User: The target is the Mrr-like N-terminal domain-containing protein of a restriction system, from a Poribacteria bacterium, and this may be just one domain of it.

Target sequence: MNQARLPTKAQLEDKIIEVLLKNRLKNGRDAYMSGPNIGRKIGTYRQPYNTRASDPLSRIHYDILRRLKNEGRVEHSERIGWRLTETEYNGLTLNE

Starting nanobody, also numbered sequentially along its chain: QVQLQESGGGLVQAGGSLRLSCAASGNILLSLGAGWYRQAPGKEREFVAAIGFLGNTKYADSVKGRFTISRDNAKNTVYLQMNSLKPEDTAVYYCASLPTGYWGQGTQVTVSS

Predicted structure:
């Protein structure tokens, strides 16, 4: 079986941005989303019978989040989670 | 590799119309935002139009009322309808994803008088 059915990190990047953008629009500027909740929203979390440690797909979004953070597109608050930076949000909404 | 591909450029008489298209592949969601820029020979690249996540649009003053940006999220495609074209609209037109600015290769628009 080729890997055409598994998402790549590139295919998930904009999905993660979309999820965080919708979270901010619904819940306000100060709303964060936890890493596990991001995984659930983008569809990489496997919950019915999978052991957590054995499913590499459940963790792919953390590598992407770290890269987005290094690029200034998302930010992390320890023990709270992730949100878009103000710069990223303003660009996505044309609010410069 | 992710790529934006512009199409629809060409030669047109002043007063005419063209519709440009930009299709994205890979990790780019144009539903998050997209824009059109243009560059004439010897000039800096300038902003033409943008559409944001919420569907709001912005236009350069020089094209307001003549150009319309739109998008089809199901096709991951953004469009620029250019009406009442003038010779000063002659340029290479580039599509860009927002906010990080992945760019296409551009499509030439030439407006003859």
């Amino acid at each position: 079986m080729n890997q055409a059915r598994l998402p790549t990190k590139a295919q998930l990047e904009d999905k993660i941005i979309e999820v965080l953008l919708k979270n901010r629009l619904k819940n306000g500027r100060d709303a964060y989303m936890s890493g596990p909740n991001i995984g659930r929203k983008i569809g990489t979390y496997r919950q019915p019978y999978n052991t957590r440690a054995s499913d590499p797909l459940s963790r792919i979004h953390y590598d992407i989040l770290r890269r987005l953070k290094n690029e200034g597109r998302v930010e992390h608050s320890e023990r709270i989670g992730w949100r878009l930076t103000e710069t990223e949000y303003n660009g996505l909404t044309l609010n410069e | 590799q992710v790529q934006l591909q512009e199409s629809g450029g060409g030669l047109v008489q002043a007063g005419g119309s063209l519709r440009l298209s930009c299709a994205a592949s890979g990790n780019i969601l144009l539903s998050l935002g997209a824009g059109w820029y243009r560059q004439a020979p010897g000039k800096e690249r300038e902003f033409v139009a943008a559409i944001g996540f919420l569907g709001n649009t912005k236009y350069a003053d020089s094209v307001k009322g003549r150009f319309t940006i739109s998008r089809d999220n199901a096709k991951n495609t953004v469009y620029l309808q250019m009406n009442s074209l003038k010779p000063e609209d002659t340029a290479v037109y580039y599509c860009a994803s927002l906010p990080t600015g992945y760019w296409g290769q551009g499509t030439q628009v030439t407006v003859s008088s």

Where does it sit?

Reply: It covers a mostly helical site. CDR1 meets the target's Q11, D14, I17 and E18, CDR2 reaches L21, K22, L25 and the stretch from L92 to L94, and CDR3 touches L92. All structures and binding effects here come from computation, and none is a laboratory measurement.

User: What about F53Y in CDR2, with L98Y and P99T in CDR3? The binder's F53 lies against the target's L21, K22 and L25 and pairs backbones with L92. L98 grazes L92 and L94, while P99 rests on L92.

Reply: Predicted binding is improved, and this mutant becomes the incumbent, the design to beat. In a shifted pose, Y53 keeps the old contacts except K22, Y98 covers G91 and L92, and T99 hydrogen-bonds to D14 and, through its backbone, R73. A better-anchored CDR3 may explain it, though no edit is isolated.

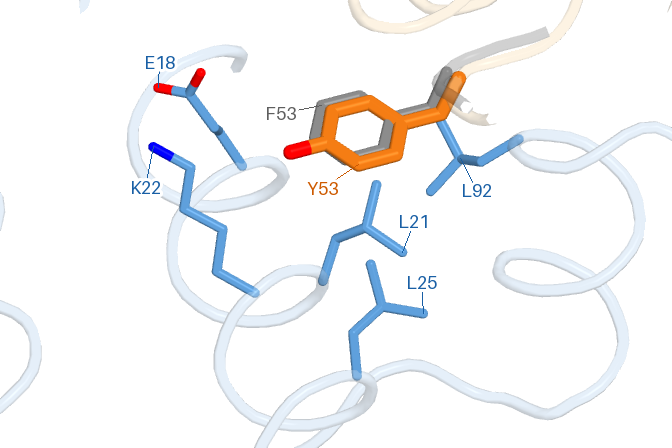
F53Y near the target's E18, L21, K22, L25 and L92, with the old side chain gray, the new one orange and target residues blue. Throughout, dashed lines are the polar contacts of just the one model drawn; the description keeps to bonds found in a majority of the models.

User: And N27F and L29D in CDR1, plus Y98L? N27 touches the target's Q11, L29's backbone bonds to D14, and Y98 covers G91 and L92.

Reply: This ranks far lower, with no reliable pose to inspect. An aspartate beside the target's acidic D14 could be repelled, but that is only an inference.

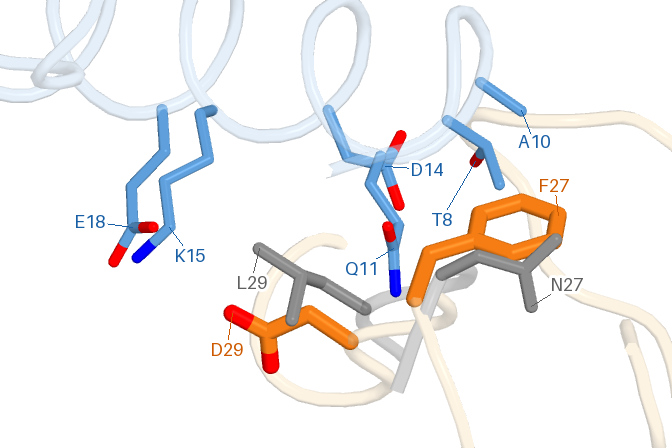
N27F and L29D near the target's Q11, D14, K15 and E18.

User: How do L29S, Y53F and T99N fare? L29 and T99 both bond to the target's D14, and Y53 lies on L21 and L25.

Reply: They come out behind in the prediction. The pose moves, S29 only brushes D14, and the binder's L54 leaves L25. F53 adds contact with E18 and N99 bonds to D14 and R73, so the lost packing may outweigh those contacts.

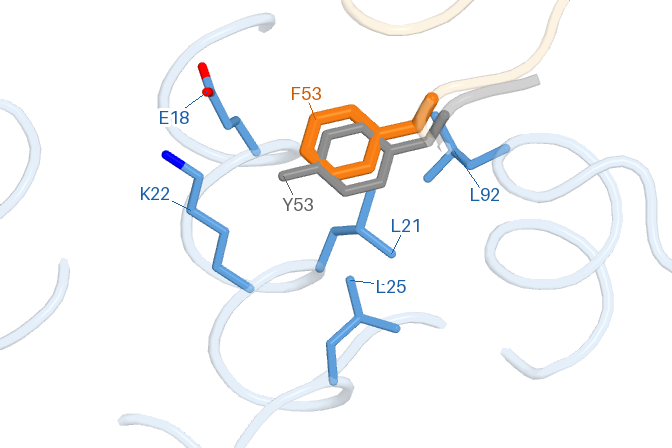
Y53F near the target's E18, L21, L25 and L92.

User: Take I28S, L29R and T99L. I28 skims the target's D14, where L29 and T99 make hydrogen bonds.

Reply: Together they are predicted to diminish binding. S28 has no lasting contact, R29 forms a salt bridge with D14, and L99 meets I17 and L92. The pose shifts and the binder's L32 loses I17, perhaps costing more than the charge pair gains.

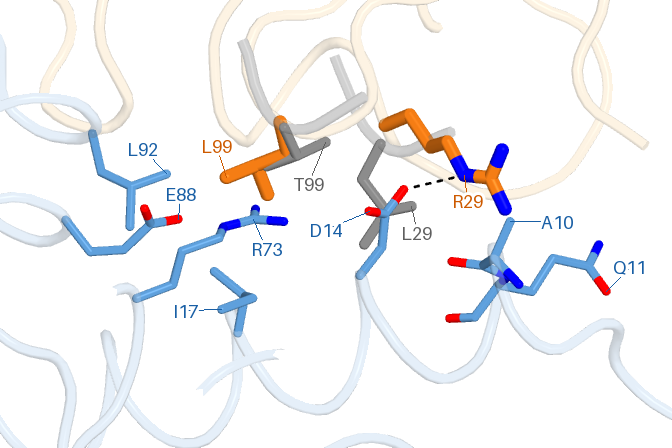
T99L and L29R near the target's D14, I17, R73 and L92.

User: What of N27K, N56D and T99G? N27 meets the target's Q11, N56 in CDR2 bonds to the backbone of T93 and L94, and T99 to D14 and R73.

Reply: Predicted binding is sharply reduced, and the pose is uncertain. Aspartate lacks asparagine's side-chain hydrogen donor and glycine may loosen CDR3, so either could contribute.

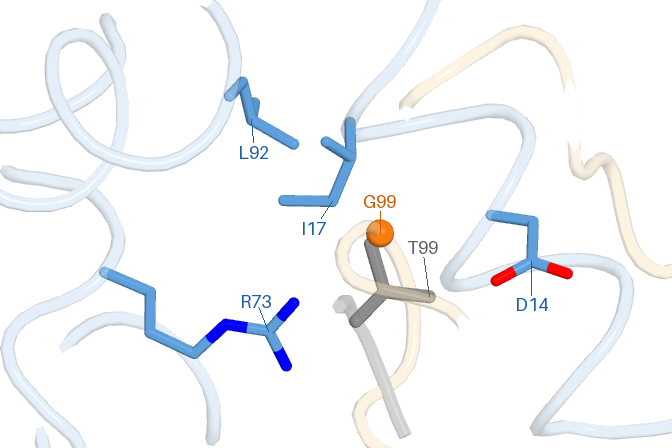
T99G near the target's D14, I17, R73 and L92.

User: Consider A50W, Y98R and T99Y. A50 in CDR2 touches the target's L94, Y98 sits on G91 and L92, and T99 on D14 and I17.

Reply: This mutant ranks lower. R98 and Y99 both bond to E88 in an altered pose, but W50 and the binder's K58 no longer lie against L94. Tryptophan may be too bulky there.

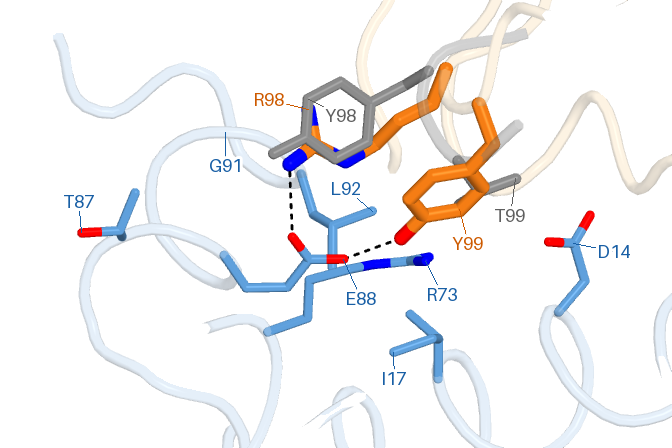
T99Y and Y98R near the target's I17, R73, E88, G91 and L92.

User: And L29V and G33A in CDR1, with G101K in CDR3? L29 holds the target's D14, while neither glycine has a lasting contact.

Reply: These are predicted to boost binding, giving a new incumbent. A33 sets its methyl against L92, V29 only grazes D14, and K101 has no steady partner. As the pose shifts, the binder's G26 gains a backbone bond to Q11 and T99 loses its D14 bond. Extra hydrophobic cover for L92 is one plausible reason.

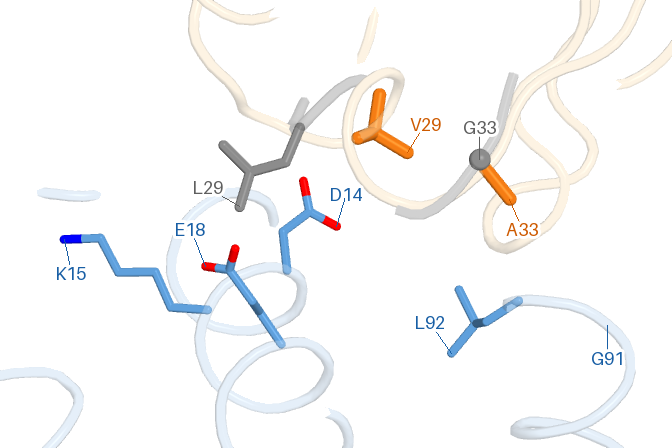
L29V and G33A near the target's D14, E18 and L92.

User: What happens with L54G and Y98F? L54 in CDR2 covers the target's L25, and Y98 now rests on G91.

Reply: The pair falls far behind in the prediction. Neither new residue keeps a steady contact, the pose changes, and the binder's A50 leaves L94. Removing the leucine and the hydroxyl may loosen both loops.

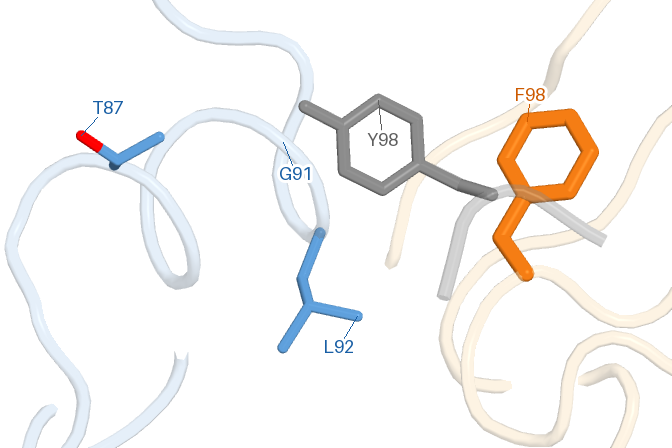
Y98F near the target's T87, G91 and L92.

User: How about V29Y and Y53R? V29 brushes the target's D14, while Y53 now hydrogen-bonds to E18 and lies along L21 and L25.

Reply: They are predicted to be very harmful. Y29 reaches D14, K15 and E18, but R53 keeps only L21 and the L92 backbone pairing, and the binder's L54 also loses L25. Arginine probably covers this leucine patch poorly.

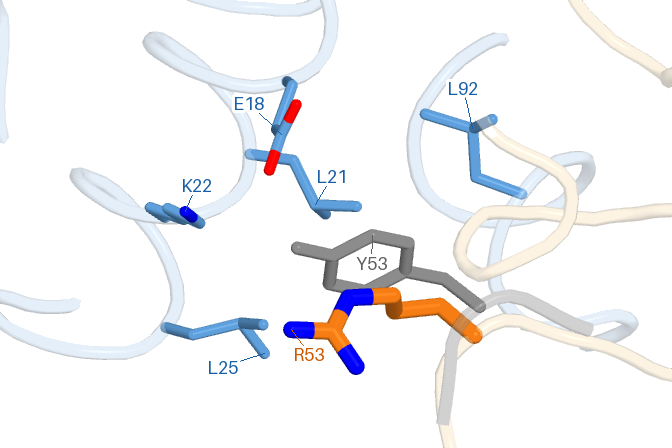
Y53R near the target's E18, L21, L25 and L92.

User: Suppose Y53N joins L54G and Y98F. The old residues touch the target's E18, L21, L25, L92 and G91.

Reply: That ranks much lower and yields no dependable pose. Small residues at both 53 and 54 would presumably leave L21 and L25 bare, though the other two edits already fare badly without Y53N.

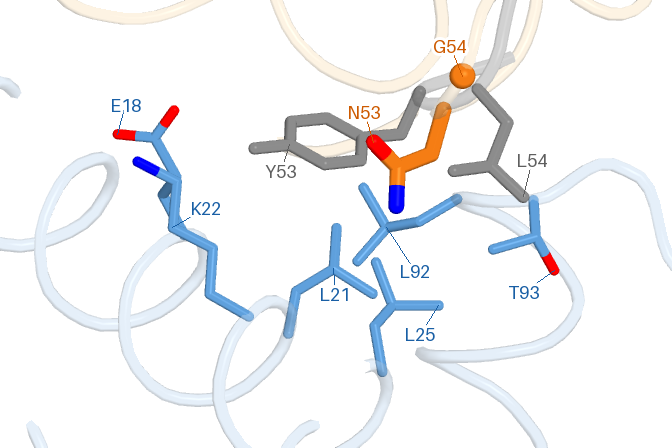
Y53N and L54G near the target's L21, L25 and L92, with the mutant laid onto the incumbent's pose.

User: And Y53N with L54F and Y98D, replacing those same contacts?

Reply: Predicted binding is greatly reduced, again without a trustworthy pose. Phenylalanine at 54 does not make up for the other edits, which remove both tyrosines and may put an acid near the target's E88.

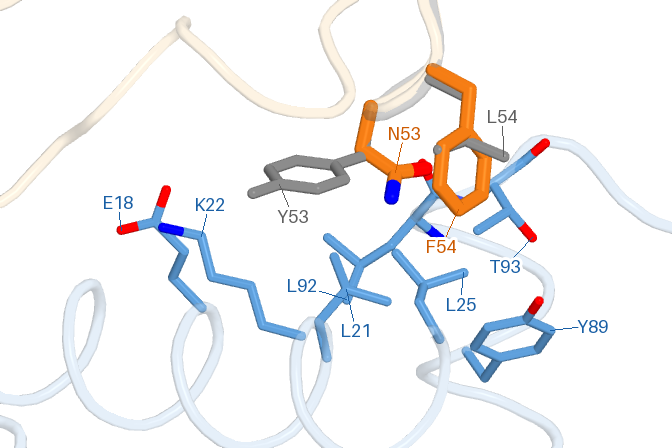
Y53N and L54F near the target's L21, L25 and T93, with the mutant overlaid on the incumbent's pose.

User: What about L32R, T57S and Y98S? L32 in CDR1 nestles against the target's D14, I17 and E18, T57 in CDR2 skims L94, and Y98 meets G91.

Reply: This comes out well behind in the prediction. R32 pairs with D14 but leaves I17 and E18 and approaches the positive R73. The serines make only glancing contact. Lost packing and charge repulsion are likely contributors.

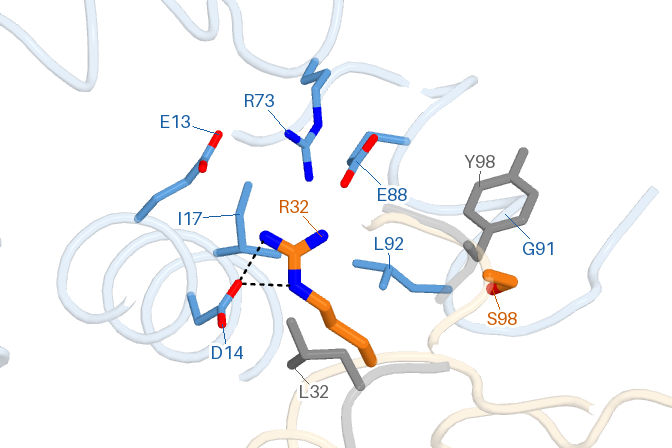
L32R and Y98S near the target's D14, I17, R73 and G91.

User: Try N27R, Y53I and Y98R. N27 grazes the target's Q11 and D14, Y53 spans E18 to L25, and Y98 touches G91.

Reply: The mutant is predicted to diminish binding greatly. R27 finds no steady partner, and R98 forms a salt bridge with E96 while the binder's K58 loses its own. I53 keeps L21 but misses E18 and L25, suggesting that being hydrophobic is not enough without the ring's reach.

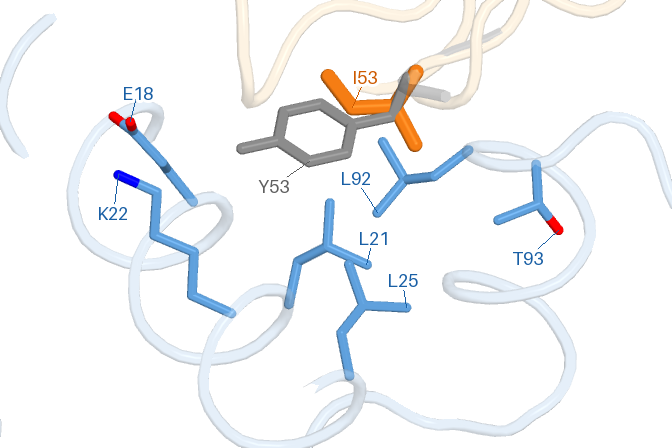
Y53I near the target's E18, L21, L25, L92 and T93.

User: And L32A with Y98R? L32 contacts the target's D14, I17 and E18, and Y98 contacts G91.

Reply: It ranks far below the incumbent. R98 gains a salt bridge with E88, but A32 merely brushes L92. Alanine is probably too short to fill the leucine's place against the helix.

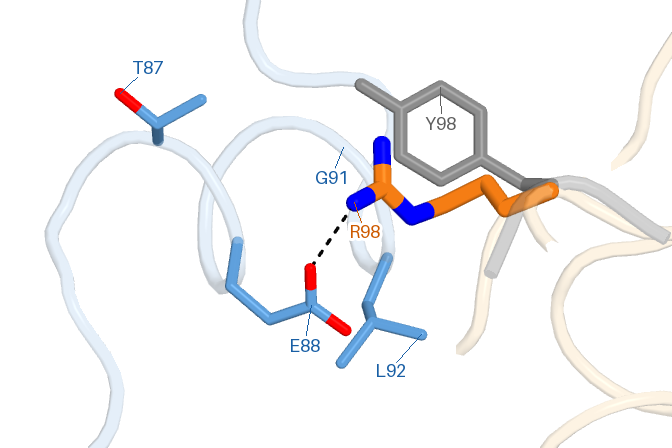
Y98R near the target's E88, G91 and L92.

User: What do G26L and N56M do? G26 in CDR1 bonds through its backbone to the target's Q11, and N56 bonds to T93's backbone and touches L94.

Reply: They are predicted to be harmful. L26 only skims Q11, and M56 keeps L94 but cannot donate asparagine's hydrogen bond. The lost bonds may account for it.

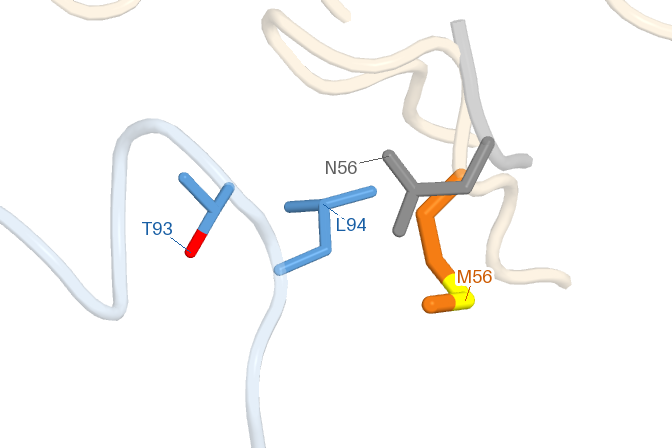
N56M near the target's T93 and L94.

User: How about G26T, V29N and G52M? G26 bonds to the target's Q11, V29 grazes D14, and G52 in CDR2 lies lightly by L92 and L94.

Reply: Predicted binding is heavily reduced. T26 loses the Q11 bond, N29 bonds to E18, and M52 presses on L92 and T93. The binder's A50 and N56 leave L94, so methionine may be crowding that stretch away.

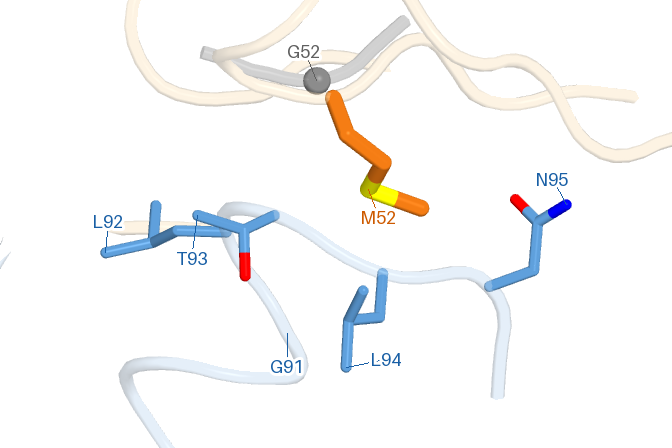
G52M near the target's L92, T93 and L94.

User: And I28F with T100G? I28 in CDR1 now lies against the target's D14 and E18, while T100 in CDR3 has no lasting contact.

Reply: This comes out ahead in the prediction and becomes the incumbent. F28 rests on D14 and K15 and bonds to D14 through its backbone, while G100 stays uninvolved. The binder's N27 gains A10 and L32 gains L92, although G26 loses its Q11 bond and K101 nears the like-charged R67. A snugger CDR1 is plausible, but glycine's flexibility could also matter.

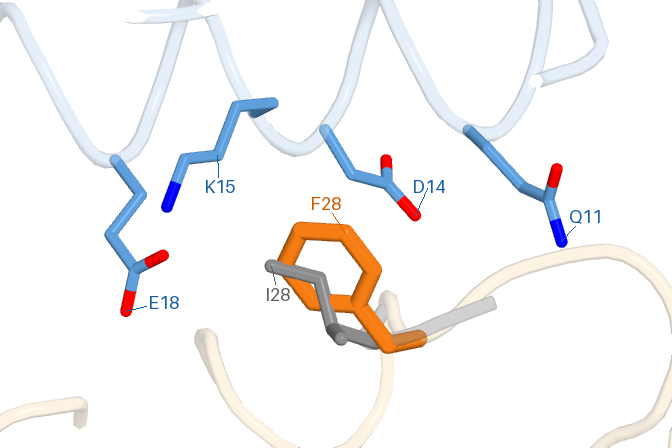
I28F near the target's Q11, D14, K15 and E18.

User: Which design is best overall?

Reply: That one, carrying I28F, L29V, G33A, F53Y, L98Y, P99T, T100G and G101K. It ranks far higher than the start, with a confidently predicted interface.

Final sequence: QVQLQESGGGLVQAGGSLRLSCAASGNFVLSLAAGWYRQAPGKEREFVAAIGYLGNTKYADSVKGRFTISRDNAKNTVYLQMNSLKPEDTAVYYCASYTGKYWGQGTQVTVSS

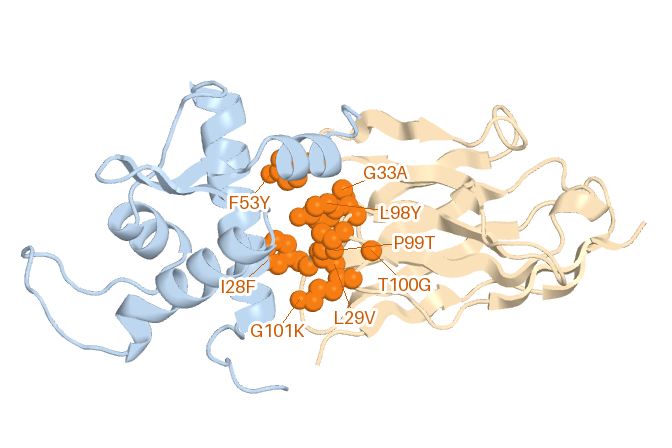
The whole final complex, with the target pale blue, the binder pale orange and side chains that differ from the start as orange spheres.

User: What does this target want from a binder?

Reply: The predictions favor hydrophobic cover edged with hydrogen bonds, though grouped edits leave individual contributions uncertain. In CDR1, that means an aromatic at 28 against the target's D14 and K15, backbone bonds from 28 and 29 to D14, leucine at 32 over I17, and alanine at 33 on L92.

In CDR2, they favor tyrosine at 53, bonding to the target's E18, covering L21 and L25 and pairing backbones with L92, alongside leucine at 54. The binder's N56 and K58 hold the backbone of T93 and L94. In CDR3, tyrosine at 98 covers G91 and L92 while bonding to R73 and E88.

They disfavor bulk at binder positions 50 and 52, shrinking 32, 53 or 54, and trading packing for charge: every mutant that introduces an arginine ranks lower, even when it makes a new salt bridge.